Shaping a minibinder against a Cryptic loci regulator 2 protein

We start with a three-helix minibinder of 64 residues, lying across the Cryptic loci regulator 2 N-terminal domain-containing protein of Aureobasidium pullulans.

The target: MANPAPIPPVVLNGHLPVQDIDLSDAQYPRDGVTYQPTNPNIVREPDAVFLQSLTQSINNSAHVSTLGHRVNFVNGTPVGYGLFTVHRPFVHQPRGHRYVFGHPSGGAFRSMSVFSEHVVSIIQNNLDNCSCRLCQPGVWMHSQLEKHRARRAGATTTHLSPVPPAAPAAPTVS

The starting binder: MKFFAAGIKYIDENYKYVPLEFLIELLEELIEEAELFADNEEARKNIKEMRERLEYFKKKYANQ

Here is the predicted structure of the unmutated complex.
Amino acid sequence: MANPAPIPPVVLNGHLPVQDIDLSDAQYPRDGVTYQPTNPNIVREPDAVFLQSLTQSINNSAHVSTLGHRVNFVNGTPVGYGLFTVHRPFVHQPRGHRYVFGHPSGGAFRSMSVFSEHVVSIIQNNLDNCSCRLCQPGVWMHSQLEKHRARRAGATTTHLSPVPPAAPAAPTVS
Amino acid sequence: MKFFAAGIKYIDENYKYVPLEFLIELLEELIEEAELFADNEEARKNIKEMRERLEYFKKKYANQ
């Protein structure tokens, strides 16, 4: 398979029901700390863009299996969190890069995919056990290393093991 | 800041045992995040030191 086809957002989990979720509802933990940018190069995106991106990220991920349903984020953002574009005028990135700010550690999530792990913990009211990049950075780094090793092992195995597995079972020898 | 300190600690403790490419990627992430939040001389000094370390790893990787 040289060219993996684009996968529509609902193909992998299309049979699971969609649940409307208002992350701003009082039933959900409110751990966010509103970020106030001091740099004009940091621009807050509309909440609708934030919610649409987060919806797509979770529905295209293994998190749907963890939740047991797909999501449709409606009404408000996770309280205290925002999606921001950071422009760097001296770098060749004319559109800037999007971050999610608001985590109580004071850090930022570099992608919606990374933030989605934290959002699952919000949905499940289980922040005490959240292993996202900012809640448990050591655990997160270890998991990223294991993913890196798996990618390397897959590529290396394809190339570095040319000897057929049948050679040790050599029925022709007998 | 918690991520930054954990990242530096991870690198200091594991650089001998993990792929160099992974260390470069992680250090680039740490520098990017540190630059987002740098607001004092100590932070800028720490970033400078991390960039020197990044260059060391990149040179080592290029020589493999």
């Amino acid at each position: 398979m040289a060219n993996p086809a684009p996968i529509p957002p609902v193909v992998l989990n299309g049979h699971l029901p969609v649940q409307d979720i208002d992350l701003s509802d009082a039933q959900y933990p409110r751990d966010g700390v509103t970020y106030q940018p001091t740099n004009p190069n940091i621009v807050r995106e509309p909440d609708a863009v934030f919610l649409q991106s987060l919806t797509q990220s979770i529905n295209n991920s293994a998190h749907v299996s963890t939740l047991g349903h797909r999501v449709n984020f409606v009404n408000g953002t996770p309280v205290g969190y925002g999606l921001f574009t950071v422009h760097r005028p001296f770098v060749h990135q004319p559109r800037g890069h999007r971050y999610v700010f608001g985590h109580p550690s004071g850090g930022a999530f570099r992608s919606m995919s990374v933030f989605s792990e934290h959002v699952v913990s919000i949905i499940q009211n289980n922040l005490d056990n959240c292993s996202c990049r900012l809640c448990q950075p050591g655990v997160w780094m270890h998991s990223q290393l294991e993913k890196h090793r798996a990618r390397r092992a897959g590529a290396t195995t394809t190339h570095l093991s040319p000897v057929p597995p049948a050679a040790p079972a050599a029925p022709t020898v007998s | 800041m918690k991520f930054f300190a954990a990242g530096i600690k991870y690198i200091d403790e594991n650089y001998k045992y993990v792929p160099l490419e992974f260390l470069i990627e992680l250090l680039e992430e740490l520098i990017e995040e540190a630059e987002l939040f740098a607001d004092n001389e100590e932070a800028r000094k720490n970033i400078k030191e991390m960039r020197e370390r990044l260059e060391y790893f990149k040179k080592k990787y290029a020589n493999q």

The binder's Phe3, Ala6, Tyr10, Phe22 and Leu26 rest along a target helix running through Pro137, Met141 and His148. Its Leu36 and Phe37 reach the target's strands around Phe101, while its Glu29, Glu32 and Glu33 pair with target Arg110 and Arg133. Nobody has measured binding here: every structure and effect comes from prediction. Each round makes substitutions in the best binder so far, which we call the template.

Round 1. Together, p.Met1Lys, p.Ala6Arg and p.Leu36Met make predicted binding much weaker. The variant has no reliable placement, so we reason from the old contacts. Binder Ala6 sits against target Pro137, where arginine may be too bulky, and binder Leu36 fits against target Val86, Tyr99 and Phe101. Either substitution could be costly.

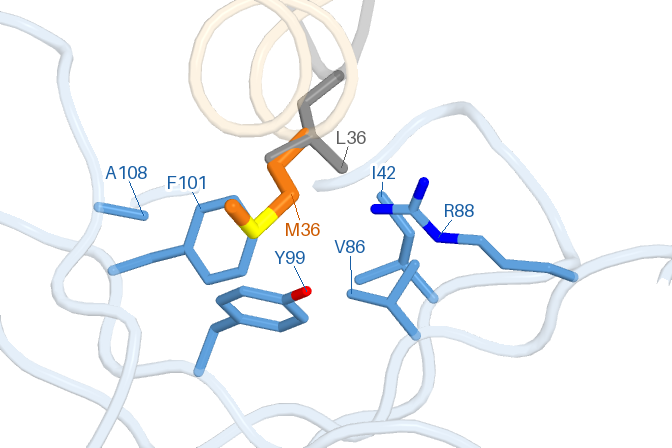
Here p.Leu36Met lies near Val86, Tyr99 and Phe101, with the old side chain gray, the new one orange and target residues blue. In every panel, a dashed line is a polar contact in that particular model; a bond that most other predictions lack is treated as absent in the text.

Round 2. The p.Phe22Ala and p.Phe37Glu changes seem to hurt predicted binding badly. No dependable pose emerges. In the template, Phe22 covers target Gln144, Leu145 and His148, and Phe37 meets target Phe101, Gly107 and Ala108. Alanine presumably leaves a gap, while glutamate brings charge to a largely nonpolar patch.

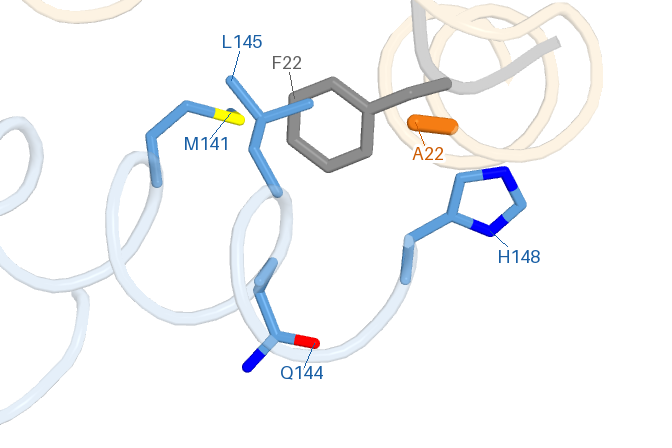
The p.Phe22Ala site faces target Met141, Gln144, Leu145 and His148.

Round 3. Introducing p.Tyr10Phe and p.Glu33Ile greatly increases predicted affinity. Binder Phe10 keeps target Met141 and adds His142, while Ile33 trades a salt bridge to target Arg133 for packing against Arg110. The binder shifts: its Phe3 leaves target Arg133 and Met141, and both Lys2 and Phe3 form backbone hydrogen bonds with target Ser105. Shedding polar groups may allow this seating, though we cannot divide the credit. This becomes the template.

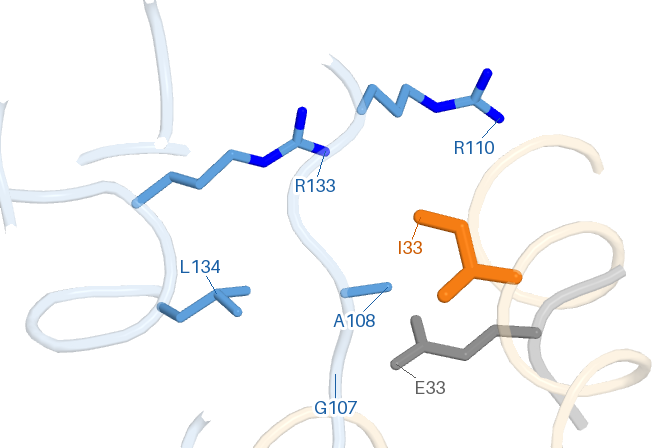
We see p.Glu33Ile beside target Gly107, Arg110 and Arg133.

Round 4. The variant with p.Val18Ile, p.Asn46Gln and p.Tyr61Leu is predicted to bind more strongly than the template. Binder Ile18 touches target Leu145 just as valine does, and the other two sites, on the third helix, make no lasting target contact. Binder Lys2 gains packing on target Ser105, but Glu25 loses a salt bridge to target Arg151. These contacts hardly explain the gain. All three substitutions carry forward.

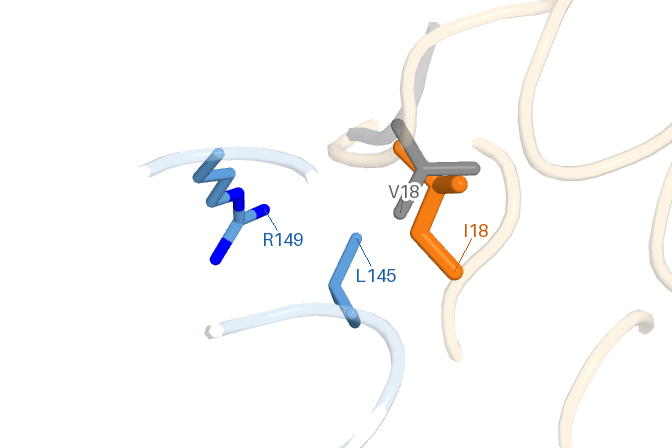
The p.Val18Ile site is drawn with target Leu145 and Arg149.

Round 5. There is reason to expect that p.Phe22Leu with p.Glu29Arg makes binding far weaker. The variant cannot be placed with confidence. Leucine offers the target helix less surface than binder Phe22 does, and arginine replaces Glu29's salt bridge to target Arg110 with a like charge, which probably repels.

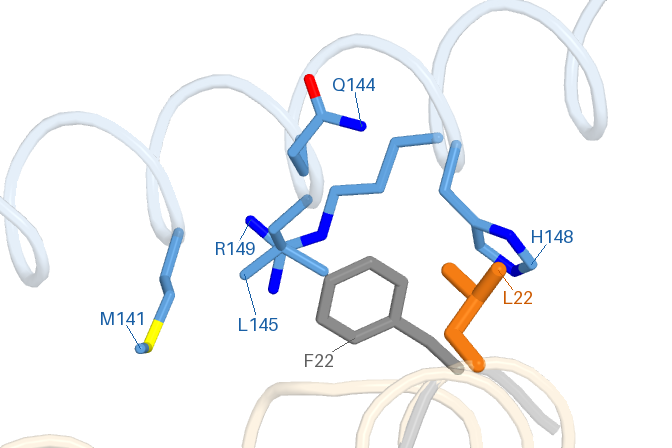
Overlaid on the template's pose, p.Phe22Leu faces target Gln144, Leu145 and His148.

Round 6. Combining p.Phe3Ile, p.Leu30Val and p.Ile33Ala makes predicted binding much weaker. The pose becomes uncertain. Binder Phe3 normally nestles among target Ser105, Gly107, Leu134 and Pro137, Leu30 grazes target Met141, and Ile33 leans on target Arg110. All three replacements are smaller, suggesting too much packing is lost.

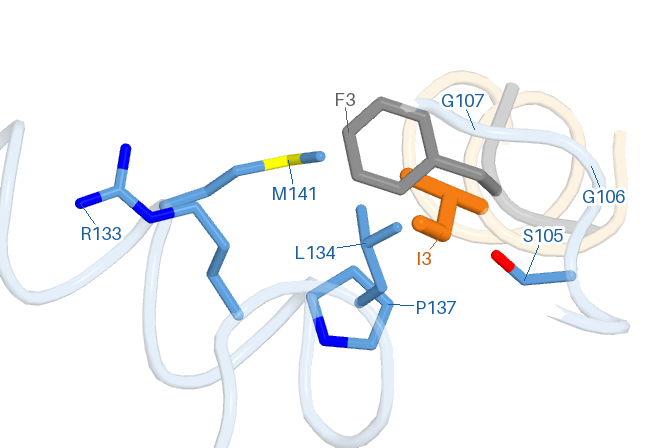
Laid onto the template's pose, p.Phe3Ile sits among target Ser105, Leu134 and Pro137.

Round 7. The p.Lys2Arg and p.Phe37Met changes seem to hurt considerably in the prediction. Binder Arg2 preserves the contacts with target Ser105. Binder Met37 keeps target Tyr35 and Phe101 but loses Gly106 and Gly107, perhaps because a flat ring covers exposed backbone better. Binder Glu29 also loses its salt bridge to target Arg110, and Asp39 its hydrogen bond to target Thr38.

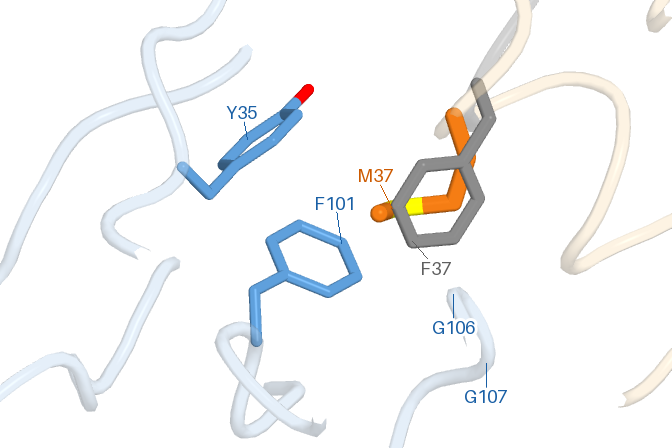
Target Tyr35, Phe101, Gly106 and Gly107 surround p.Phe37Met.

Round 8. Introducing p.Tyr15Phe, p.Glu29Arg and p.Asp39Pro sharply decreases predicted affinity. We get no trustworthy pose. Binder Tyr15 ordinarily touches the target's tail around Ala170. Arginine again confronts target Arg110, and proline cannot reproduce binder Asp39's side-chain polarity beside target Thr38, so there are several suspects.

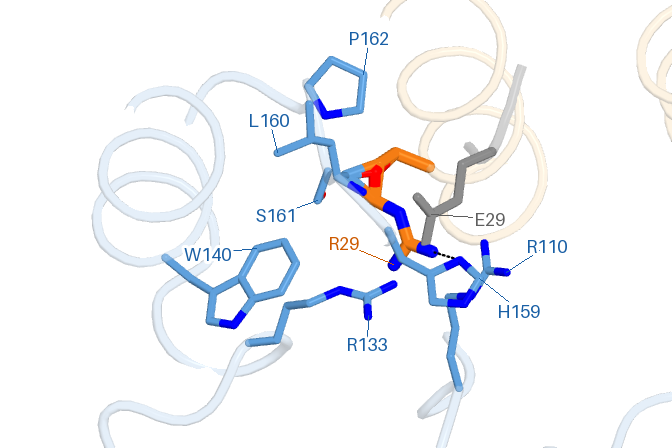
We see p.Glu29Arg with target Arg110, Arg133 and Trp140.

Round 9. Set against the template, the variant with p.Lys16Glu, p.Glu25Asn and p.Tyr56Phe is a roughly equivalent binder in the prediction. The three sites give up their contacts with target Pro168, His148 and Pro171, respectively, while binder Phe3 picks up target Met141. Those lost contacts appear dispensable. The template stays.

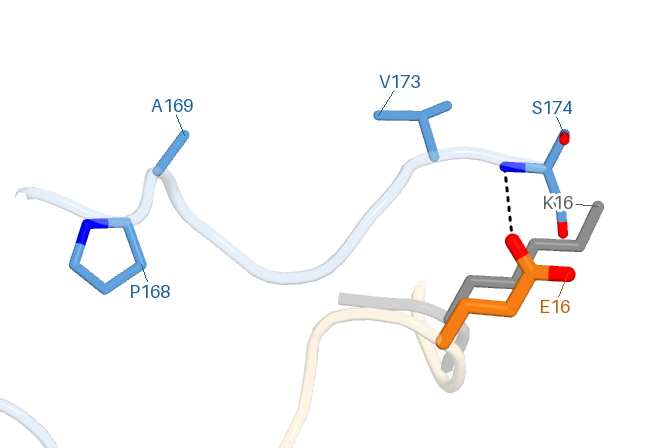
The p.Lys16Glu site appears with target Pro168 and Ala169.

Round 10. We can expect p.Phe10Met, p.Glu21Lys and p.Phe37Met to make binding far weaker. Binder Met10 holds target Met141 but loses His142, Lys21 drops the salt bridge to target Arg152, and Met37 again misses both target glycines. The binder shifts, and its Lys2 loses the backbone bond to target Ser105. Flexible methionine may be a poor substitute for these rings.

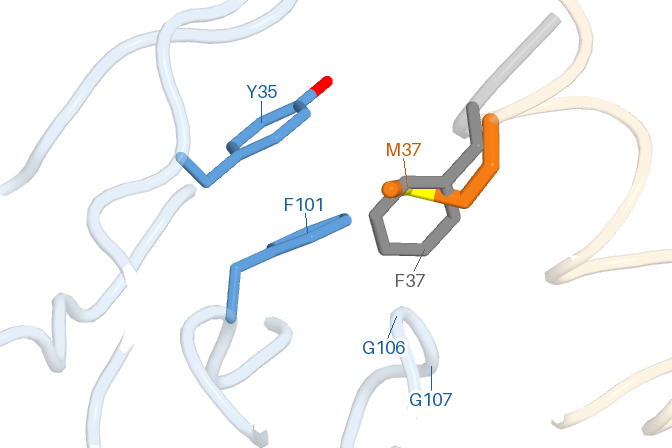
Here p.Phe37Met is shown against target Tyr35, Phe101, Gly106 and Gly107.

Round 11. Together, p.Ala6Ile, p.Glu29Leu and p.Phe37Val make predicted binding much weaker. No convincing arrangement is found. Isoleucine may crowd target Pro137, leucine cannot form a salt bridge with target Arg110, and valine is probably too short to span target Tyr35, Phe101 and the glycines.

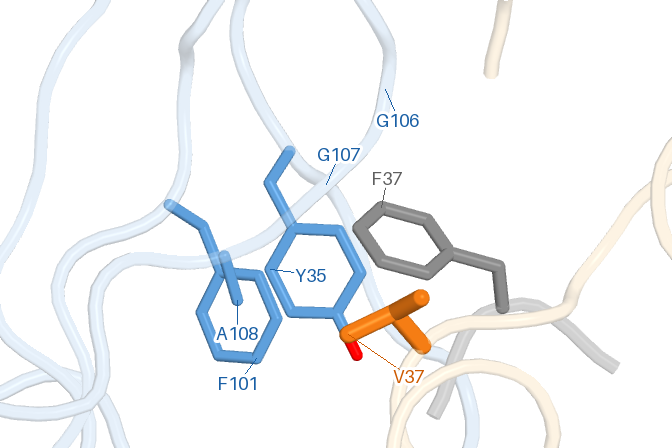
Superimposed on the template's pose, p.Phe37Val faces target Tyr35, Phe101 and Gly107.

Round 12. The p.Ile18Val, p.Ile33Glu and p.Tyr56Lys changes seem to hurt predicted binding greatly. Binder Val18 still touches target Leu145, and Lys56 loses target Pro171. Binder Glu33 recovers its salt bridge to target Arg133, but the pose shifts: Phe3 returns to target Arg133, Trp140 and Met141, and both backbone bonds to target Ser105 disappear. The salt bridge apparently comes at the price of a better seating.

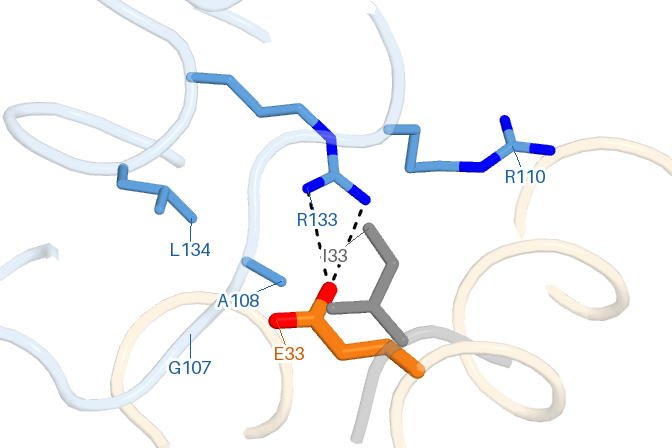
The p.Ile33Glu site lies near target Gly107, Arg110 and Arg133.

Round 13. Introducing p.Lys2Gln and p.Leu36Trp steeply lowers predicted affinity. The binder's position is left unresolved. Its Lys2 bonds to target Ser105 through the backbone, which glutamine could also do. Tryptophan is the likelier culprit, as it may overfill binder Leu36's place against target Val86, Tyr99 and Phe101.

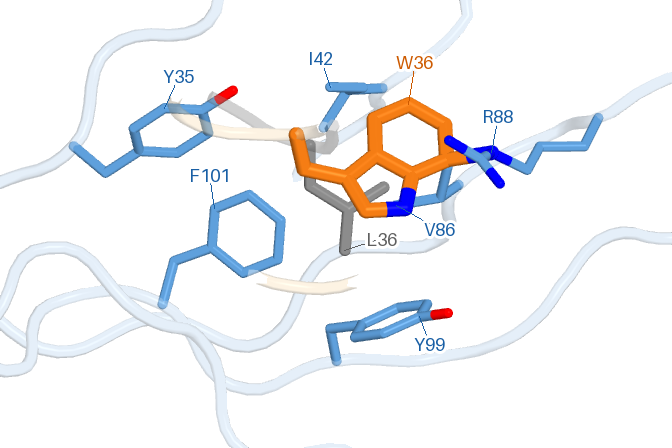
We see p.Leu36Trp among target Val86, Tyr99 and Phe101.

Round 14. The variant with p.Phe3Tyr, p.Leu30Phe and p.Leu36His is predicted to be a far weaker binder than the template. It has no reliable pose. Tyrosine adds a hydroxyl near target Leu134 and Pro137, phenylalanine adds bulk near target Met141, and histidine brings polarity to the target's hydrophobic strand surface. Any could spoil the fit.

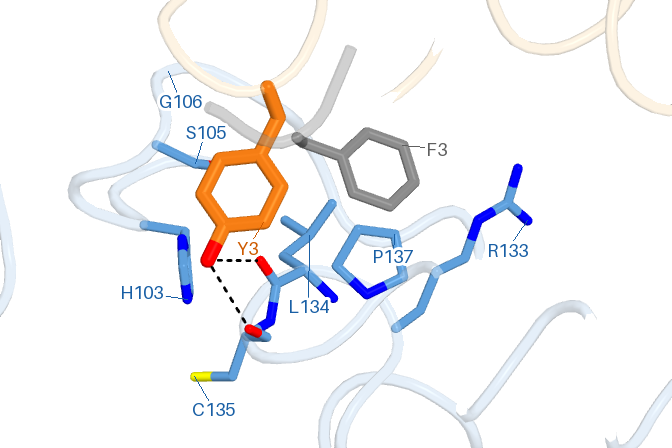
Target Ser105, Leu134 and Pro137 flank p.Phe3Tyr.

Round 15. There is reason to expect much weaker binding from p.Glu29Thr, p.Glu32Tyr and p.Leu36Phe. Placement is again doubtful. Both binder glutamates pair with target Arg110 in the template, and Glu32 also reaches target Arg88, so charge complementarity is presumably lost. Phenylalanine, although hydrophobic, may lack the shape that suits binder position 36.

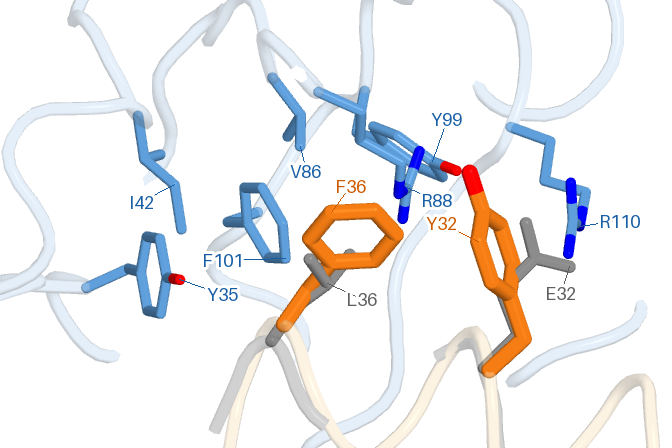
On the template's pose, p.Leu36Phe and p.Glu32Tyr appear with target Arg88, Tyr99, Phe101 and Arg110.

Round 16. Combining p.Asn14Arg, p.Ile33Glu and p.Leu61Lys makes predicted binding weaker. Neither binder Arg14 nor Lys61 holds a target contact. Binder Glu33 pairs with target Arg133, Phe3 moves as in round 12, and Lys2 releases target Ser105. Seeing this shift with different companion substitutions suggests that binder position 33 steers the pose.

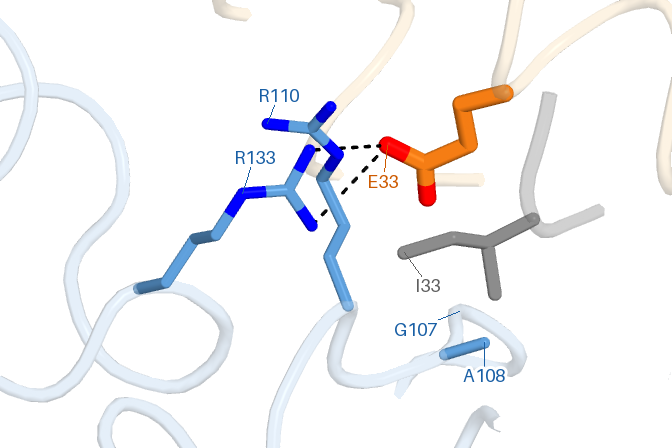
Here p.Ile33Glu is drawn with target Ala108, Arg110 and Arg133.

Round 17. The p.Lys16Ile and p.Leu36Trp changes seem to hurt predicted binding severely. No pose can be trusted. Binder Lys16's contact with target Pro168 looks expendable from round 9, so suspicion again falls on tryptophan crowding the target's strands.

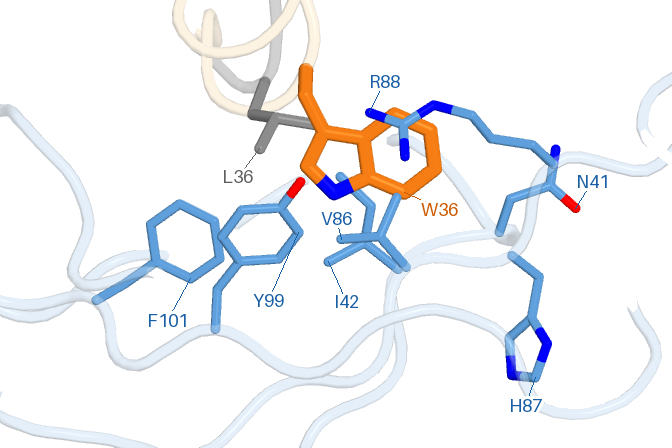
Overlaid on the template's pose, p.Leu36Trp meets target Val86, Tyr99 and Phe101.

Round 18. Introducing p.Phe10Tyr and p.Leu30Lys greatly decreases predicted affinity. The variant finds no secure position. Tyrosine restores a hydroxyl near target Met141 and His142, but the starting design accommodates that. Lysine may be more disruptive, putting charge beside target Met141 and near an arginine-rich surface.

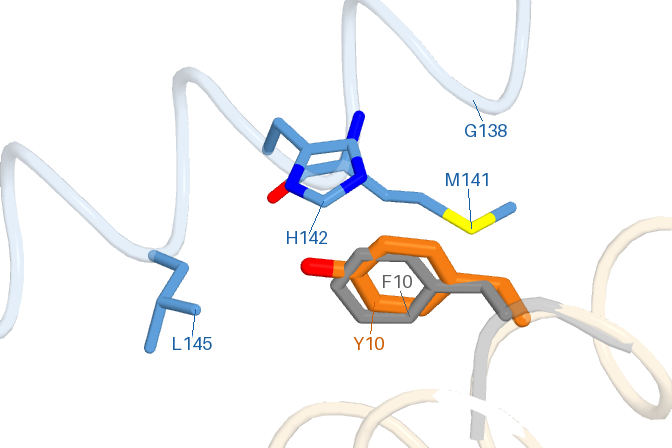
Set on the template's pose, p.Phe10Tyr lies by target Met141, His142 and Leu145.

Round 19. Compared with the template, the variant with p.Leu23Ala, p.Met50Leu and p.Arg51Lys is a stronger binder in the prediction. None of these sites steadily touches the target. Elsewhere, binder Phe4 gains target Gly106, Pro19 takes over target Leu145 from Ile18, and Glu29 adds a salt bridge to target Arg133. Repacking within the binder may be responsible, though the contacts cannot establish it. We keep all three.

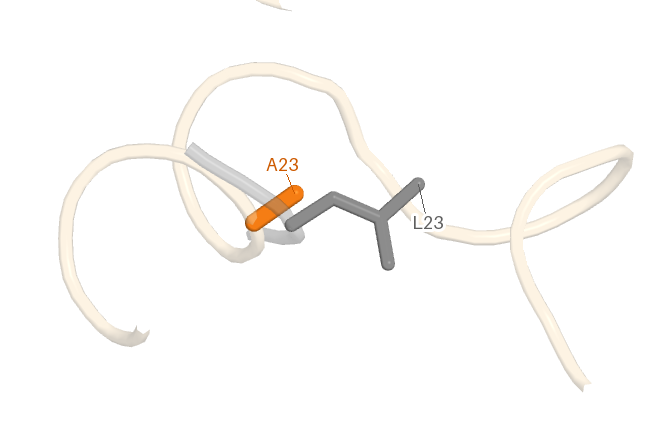
The p.Leu23Ala site has no target residue close enough to draw.

That variant is our best overall, combining the substitutions of rounds 3, 4 and 19. Its interface is modelled with confidence, and it is predicted to bind far better than the starting design.

The final binder: MKFFAAGIKFIDENYKYIPLEFAIELLEELIEIAELFADNEEARKQIKELKERLEYFKKKLANQ

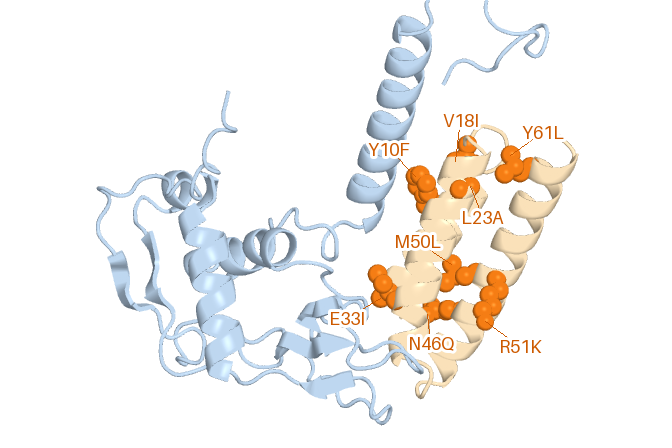
The whole final complex shows the target in pale blue, the binder in pale orange and side chains that differ from the start as orange spheres.

So what does this target want? Our substitutions come in groups, so each position's preference is an inference. Along the target helix, the predictions favor phenylalanine at binder positions 3, 10 and 22, a small residue at 6, and retaining Leu26 and Leu30. Against the target's strands and glycine loop, they favor leucine at binder position 36 and a flat aromatic ring at 37. Between those patches, they favor acidic side chains at binder positions 29 and 32, facing target Arg110, but hydrophobic isoleucine at 33, which accompanies backbone bonding from binder Lys2 and Phe3 to target Ser105.

The predictions argue against trimming the aromatic anchors, enlarging binder positions 6 or 36, putting positive charge at 29 or 30, and restoring glutamate at 33 for the sake of a salt bridge. Contacts with the target's tail seem to matter little, while the binder's own packing, away from the interface, appears worth exploring.